# A minibinder against a bacterial histidine phosphatase family protein

The binder covered a mixed surface on its target, a bacterial histidine phosphatase family protein: a loop bearing a tryptophan, a helical face with basic and hydrophobic side chains, and a stretch near the C-terminus. All structures and binding outcomes described here were predicted by computer, and none was measured.

Target sequence: MTKIILVRHGEASASWEESSDPGLSNLGINQAEECSSILLKLEDIDNFDLKSSPLKRAIETAEKLKIKLNKNLLIDPAFAEIPSPGVSLQNRQQWLKEIFNQKVDELEKPQKNWHKKIISEIKKIEKPTIIFSHFMVINTIVAHIEKNPSMVCFYPDNCSITELNKKENEIELLSLGNQLSSTIN

Starting binder, 70 residues: SDEEIRAEFERLKELYGKSTDPKEKIRLIDEIRELGKKATDPKLKEKFANYLDNNLPAIMFLVKYEKENQ

In silico complex, binder last:
Amino acid sequence: MTKIILVRHGEASASWEESSDPGLSNLGINQAEECSSILLKLEDIDNFDLKSSPLKRAIETAEKLKIKLNKNLLIDPAFAEIPSPGVSLQNRQQWLKEIFNQKVDELEKPQKNWHKKIISEIKKIEKPTIIFSHFMVINTIVAHIEKNPSMVCFYPDNCSITELNKKENEIELLSLGNQLSSTIN
Amino acid sequence: SDEEIRAEFERLKELYGKSTDPKEKIRLIDEIRELGKKATDPKLKEKFANYLDNNLPAIMFLVKYEKENQ
């Protein structure tokens, strides 16, 4: 049994200095610190590999735990958030809203390839691993396990911790991370 | 002007962050979206898009929540 842990990055900065790949806000930094403290309490934490999306907000979330464990952080592009090639900035918000309501089989080729790569990379994991990633990536993995055809099956909050077990090629969901609530900030 | 747009953006973001009312947060995001359409500086347009993308999961949850509690 191989434990896989999915962490959604902390709250992203709205700083004017970071136009395309923002890091964490002050709240996001605090969320990442709290998350790292929780993860340090996992049994056998010293044997976990650490992986992250290449996006700055995920890397910065992982940094708190990386430093505390004195471990390397492996960057894996497969865990980057859903790509939107050919979608203008003007249309991106509406396009993402449409994605939220879509089924996987309705996706265009770039998003289908992204979806397939995520599942392929998860199946390759053979050691206990923590993966710092994004809302749609975590949904892709959980929906796959639950055989749910929808792009979104739950609403993981920033720095939420979703736990999976992998045995051979079978993956089971142990627990969902904390979800967004009606008093979201 | 884009300077006025930047100032209003900062004001709206602060109101959004402080609000605990789902309907108010949805309205504020709509205001931010409309404000961004007025921007002409490509860097400013990108900052609006990134902000909206970063908050989309929360907004989609609030919209779903409001529909279910009608």

Each variant carried two replacements in the binder and was compared with the parent sequence, meaning the best design up to that point.

## Helix 3 and its neighbours on the target

In Arg6Gln/Lys64Glu, the original helix 1 arginine had grazed target Trp16, and the helix 3 lysine had rested on target Tyr155. The model suggested that the pair hindered recognition of the target. Gln6 made no lasting contact, Glu64 only brushed target Asn101 and Tyr155, and binder Glu10 lost its hydrogen bond to Trp16. Loosening at either site may have been responsible.

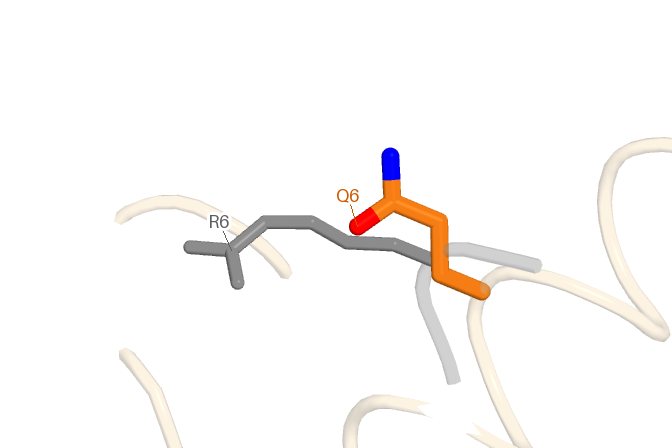
Arg6Gln, with the old side chain gray and the new one orange; target residues, blue in close-ups, were too distant to be drawn here. Here and below, any dashes link polar atoms that lie close in one sampled model; some don't hold up in repeat predictions, and the text doesn't count them.

Lys47Met/Met60Phe altered helix 3, where Lys47 had lain against target Trp16 and hydrogen-bonded to its backbone, and Met60 had touched target Phe100. The pair was predicted to render the binder far less potent at binding. No reliable bound arrangement emerged. Methionine cannot donate lysine's hydrogen bond, and a rigid ring may fit poorly at position 60, so either could have contributed.

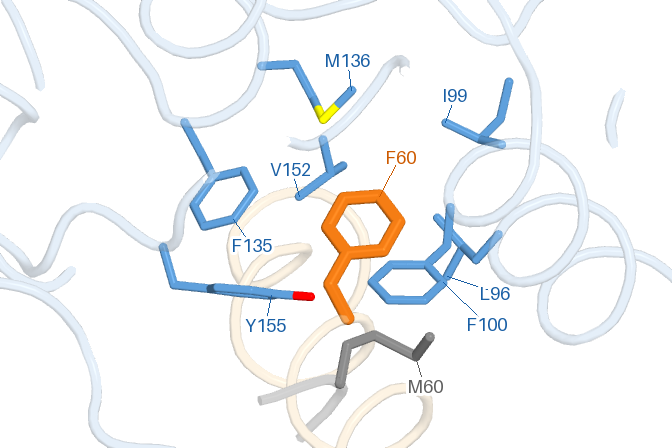
Met60Phe, with target Leu96, Phe100, Phe135 and Tyr155 among the residues drawn.

Lys25Arg/Pro57Arg replaced a helix 2 lysine without steady target contact and a helix 3 proline seated against target Phe100 and Phe135. The computed binding outlook was strongly negative. The binder could not be placed with confidence, plausibly because a long, charged side chain suits that aromatic patch poorly, although Pro57Arg was not tested alone.

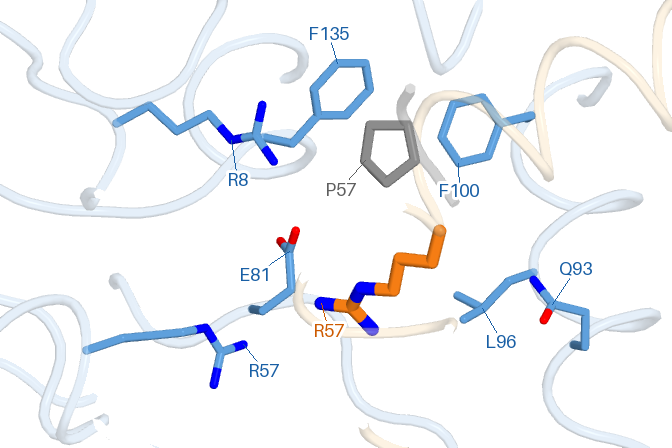
Binder Pro57Arg, laid onto the parent's pose, near target Arg8, Arg57, Phe100 and Phe135.

Asn50Phe/Lys64Glu changed a helix 3 asparagine that had hydrogen-bonded to target Arg92 and the Ser19 backbone, along with the lysine on target Tyr155. Compared with the parent sequence, it was predicted to reduce affinity greatly. The complex was left uncertain. Phenylalanine cannot make those hydrogen bonds, which may explain a steeper decline than in the earlier variant containing Lys64Glu.

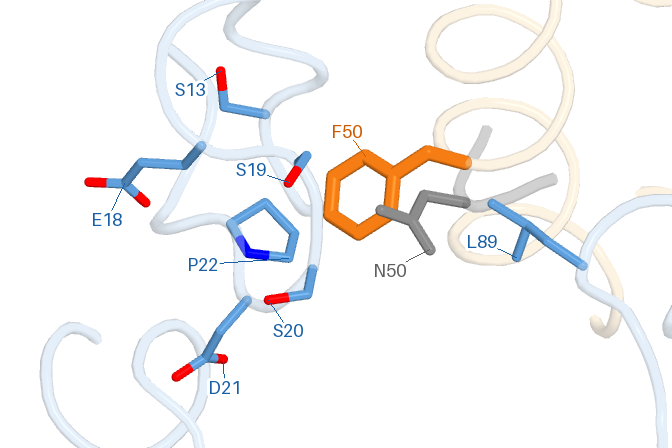
Asn50Phe beside target Glu18, Ser19, Ser20 and Leu89.

Ala49Ile/Leu56Lys lay within helix 3, where Ala49 had met target Leu89 and Leu56 had nestled among target Leu96, Lys97 and Phe100. Modelling suggested that it severely hindered recognition. No dependable binding mode was found. Lysine would bring charge into a hydrophobic contact beside another lysine, while isoleucine might crowd the alanine's site.

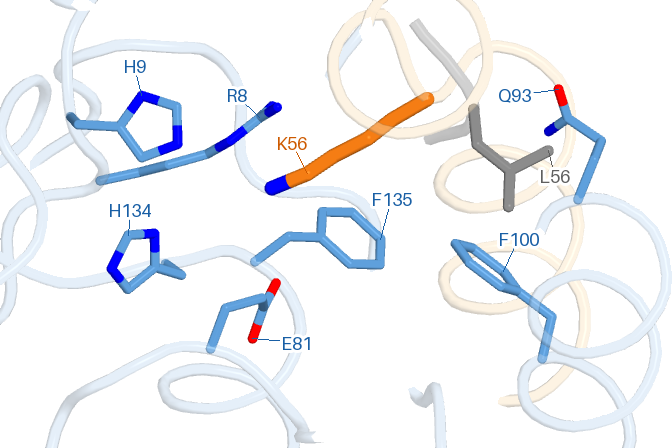
Leu56Lys, superimposed on the parent's pose, with target Gln93, Phe100 and Phe135.

Leu44Val/Leu52Ser shortened two helix 3 leucines, which had contacted target Trp16 and Gln93, respectively. In the prediction, this left the binder less potent at binding. Its placement was unresolved, but both smaller side chains would probably cover less surface, and both favor helices less than leucine does.

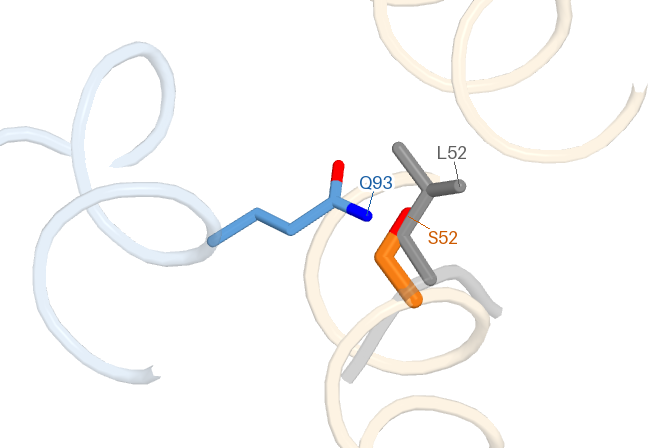
Leu52Ser next to target Gln93.

Further along helix 3, Asn54Leu/Phe61Ile replaced an asparagine against target Ala12 and a ring spanning target Tyr155, Leu180, Ser181 and Ser182. The predicted outlook for binding was very poor. New contacts could not be assigned reliably. Isoleucine may have lacked the ring's reach, or leucine may have suited the asparagine's site badly.

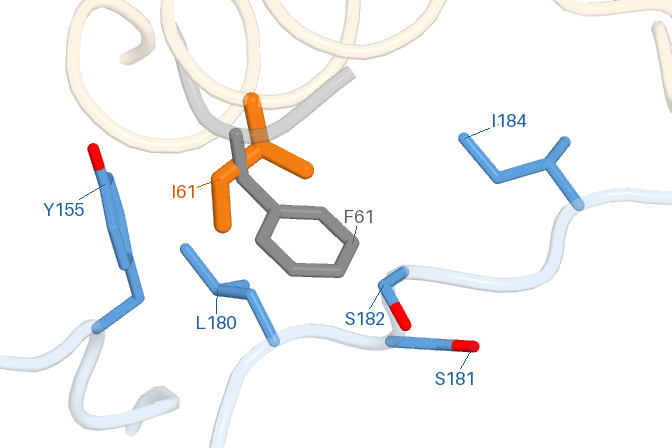
Phe61Ile among target Tyr155, Leu180, Ser181, Ser182 and Ile184.

Arg6Leu/Leu56Pro exchanged the arginine at the edge of target Trp16 and the leucine against target Leu96, Lys97 and Phe100. Computed affinity fell far below that of the parent sequence. The model settled on no convincing complex. Proline could distort helix 3, and like lysine at this position, it would give up leucine's hydrophobic fit.

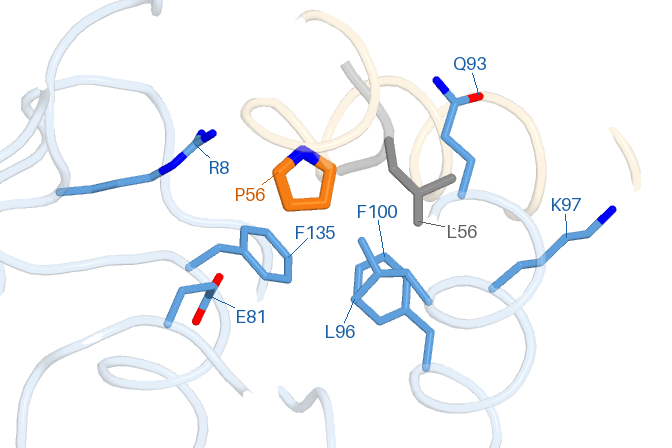
Leu56Pro with target Gln93, Leu96, Lys97 and Phe100.

Lys25Ile/Pro57Val changed the noncontacting helix 2 lysine and the proline on target Phe100 and Phe135. The model indicated much poorer recognition. The bound geometry was again uncertain. Since valine is nonpolar, proline's particular shape may matter beyond its hydrophobicity, though both variants at position 57 also altered Lys25.

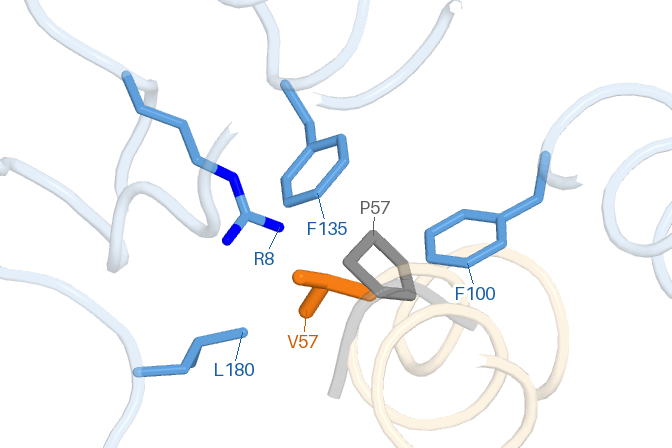
Pro57Val with target Arg8, Phe100, Phe135 and Leu180.

Lys47Tyr/Met60Ile replaced the lysine bonded to the backbone of target Trp16 and the methionine on target Phe100. It was expected to make the binder much less potent at binding. No trustworthy placement resulted. Tyrosine may not reproduce lysine's flexible reach to the backbone, and branched isoleucine may not settle where methionine did.

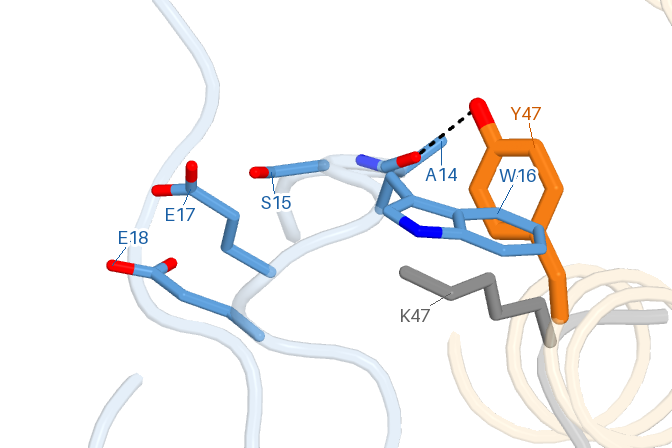
Lys47Tyr alongside the target loop from Ala14 to Glu18.

In Phe9Leu/Met60Arg, the original helix 1 phenylalanine had leaned on target Trp16, and the methionine on target Phe100. The modelled binding outlook was sharply negative. The interface could not be defined, but less cover for Trp16 and a charge beside Phe100 were both plausible causes. The starting design remained the parent sequence.

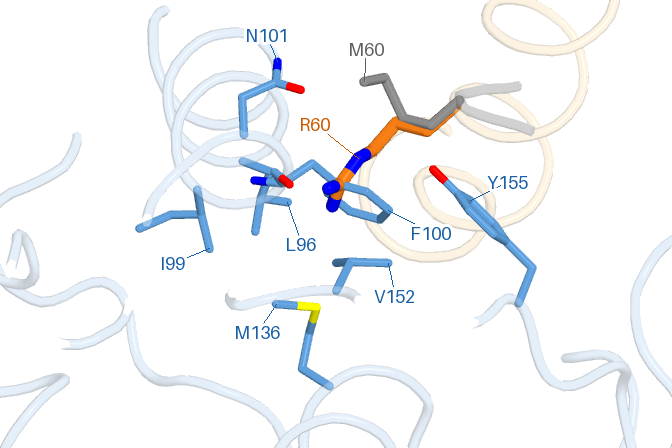
Met60Arg, overlaid on the parent's pose, near target Leu96, Phe100, Asn101 and Tyr155.

## The rim near target Leu89 and Gln90

Ile29Phe/Lys45Gln changed residues in helices 2 and 3, neither of which had touched the target steadily. Relative to the parent sequence, it was predicted to enhance affinity greatly. Phe29 still made no steady contact, and Gln45 only skimmed target Leu89 and Gln90. Binder Glu10 lost its hydrogen bond and packing with target Trp16, and binder Asp53 no longer packed against target Leu96. The contacts did not explain the gain. Both replacements were carried forward as the new parent sequence.

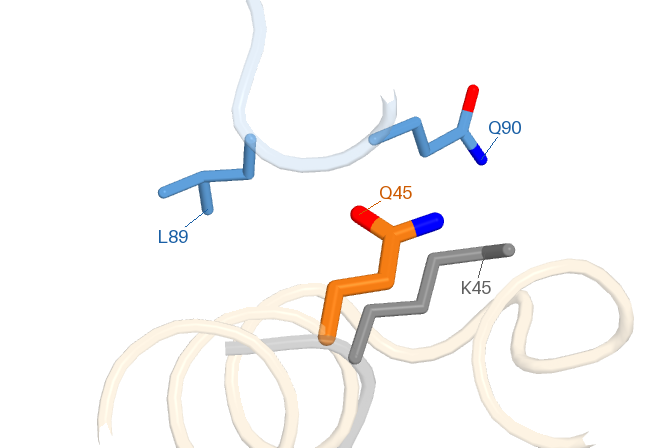
Lys45Gln near target Leu89 and Gln90.

## Around target Gln93 and Lys97

Thr20Tyr/Met60Tyr replaced a loop threonine that had grazed target Ser182 and the methionine, which now lay against target Lys97 and Phe100. The model suggested that recognition was badly hindered. It gave no clear bound orientation. Every replacement of Met60 had accompanied a large predicted loss, hinting that a flexible, unbranched, nonpolar chain fitted best, although none was made alone.

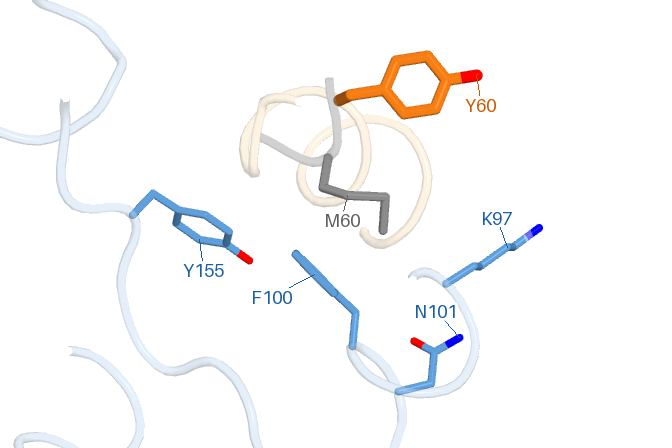
Met60Tyr with target Lys97, Phe100, Asn101 and Tyr155.

Arg33Tyr/Tyr51Met removed a helix 2 positive charge close to target Lys97 and a helix 3 ring resting on target Ala14. The pair was predicted to leave the binder far less potent at binding. Its contacts were unresolved. Any relief of charge repulsion may have been outweighed by the loss of Tyr51 or by a poor fit for Tyr33.

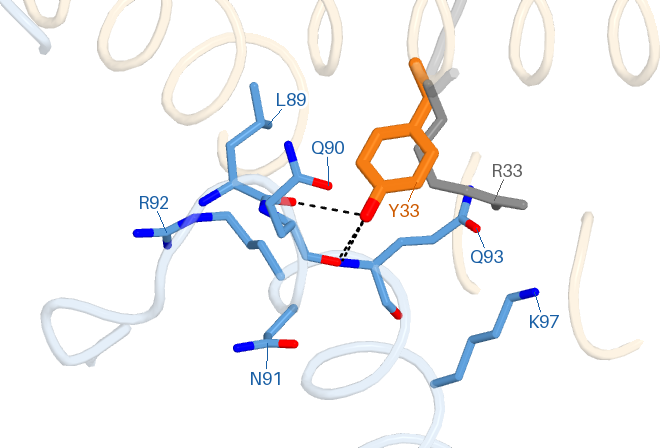
Arg33Tyr near target Leu89, Arg92, Gln93 and Lys97.

Glu46Gln/Leu52Gln altered helix 3, where Glu46 had touched and hydrogen-bonded to target Ser20, and Leu52 had met target Gln93. The computed outlook for binding was markedly negative. Both glutamines kept the packing, but the hydrogen bond from position 46 disappeared. So did those from binder Lys13, Lys47 and Asn50 to the backbones of target Ala14, Glu18 and Ser20, respectively. One or both replacements may have shifted the binder against this loop.

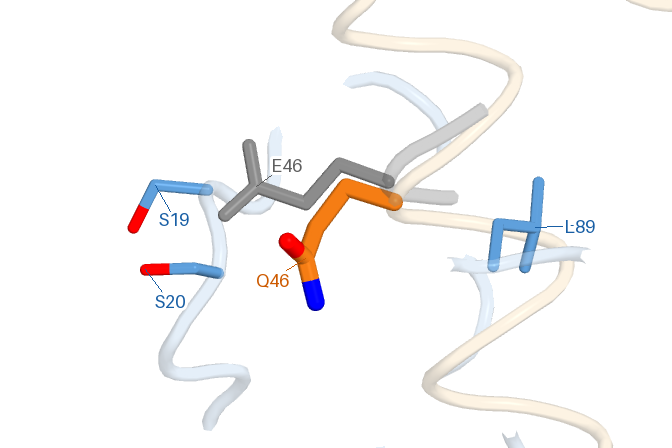
Glu46Gln with target Ser19, Ser20 and Leu89.

Arg33Asp/Ile59Tyr reversed the charge near target Lys97 and replaced a helix 3 isoleucine that had no steady target contact. It was predicted to enhance affinity over the parent sequence. Asp33 formed a salt bridge with Lys97 and touched target Gln93, Tyr59 lay against Lys97, and binder Asp53 regained target Leu96. Turning repulsion into attraction probably helped, as may the ring against the lysine, but their shares were not separated. Both were kept.

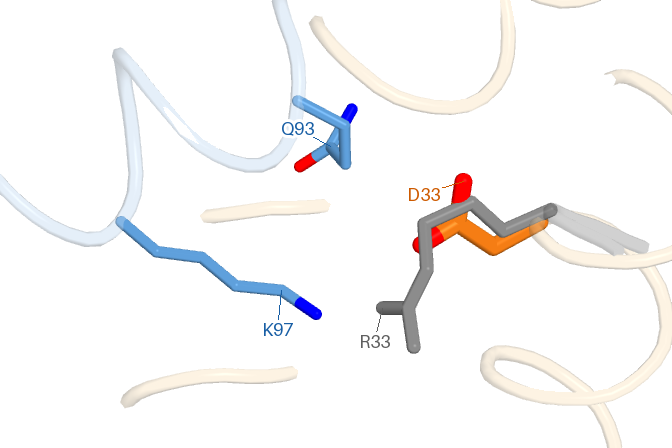
Arg33Asp with target Gln93 and Lys97.

## The interface as a whole

The best design carried Ile29Phe/Arg33Asp/Lys45Gln/Ile59Tyr and ranked far above the start in predicted binding. Its interface was modelled with confidence, and Phe29 now reached target Gln93.

Final binder: SDEEIRAEFERLKELYGKSTDPKEKIRLFDEIDELGKKATDPKLQEKFANYLDNNLPAYMFLVKYEKENQ

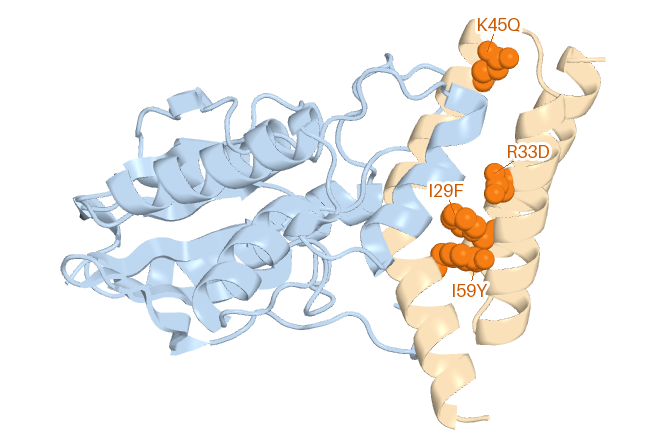
The final complex, with the target pale blue, the binder pale orange and side chains that differ from the start as orange spheres.

The predictions favored an interface carried mainly by binder helix 3, though paired replacements make each position's preference an inference. The patch around target Phe100 and Phe135 suited the nonpolar shapes of Leu56, Pro57 and Met60, with aromatic Phe61 extending to target Tyr155 and Leu180. The target's Trp16 loop suited backbone hydrogen bonds from binder Lys13, Lys47 and Asn50, with Leu44, Glu46 and Tyr51 packed alongside. The target's basic residues suited acidic partners, Asp53 for Arg92 and Asp33 for Lys97, flanked by binder Leu52 and Tyr59. Phe29 and Gln45 were favored together, for unclear reasons.

The predictions argued against adding charge or changing shape at binder positions 56, 57 and 60, shortening the packing side chains, removing hydrogen bonds to the loop, and leaving a positive charge beside target Lys97.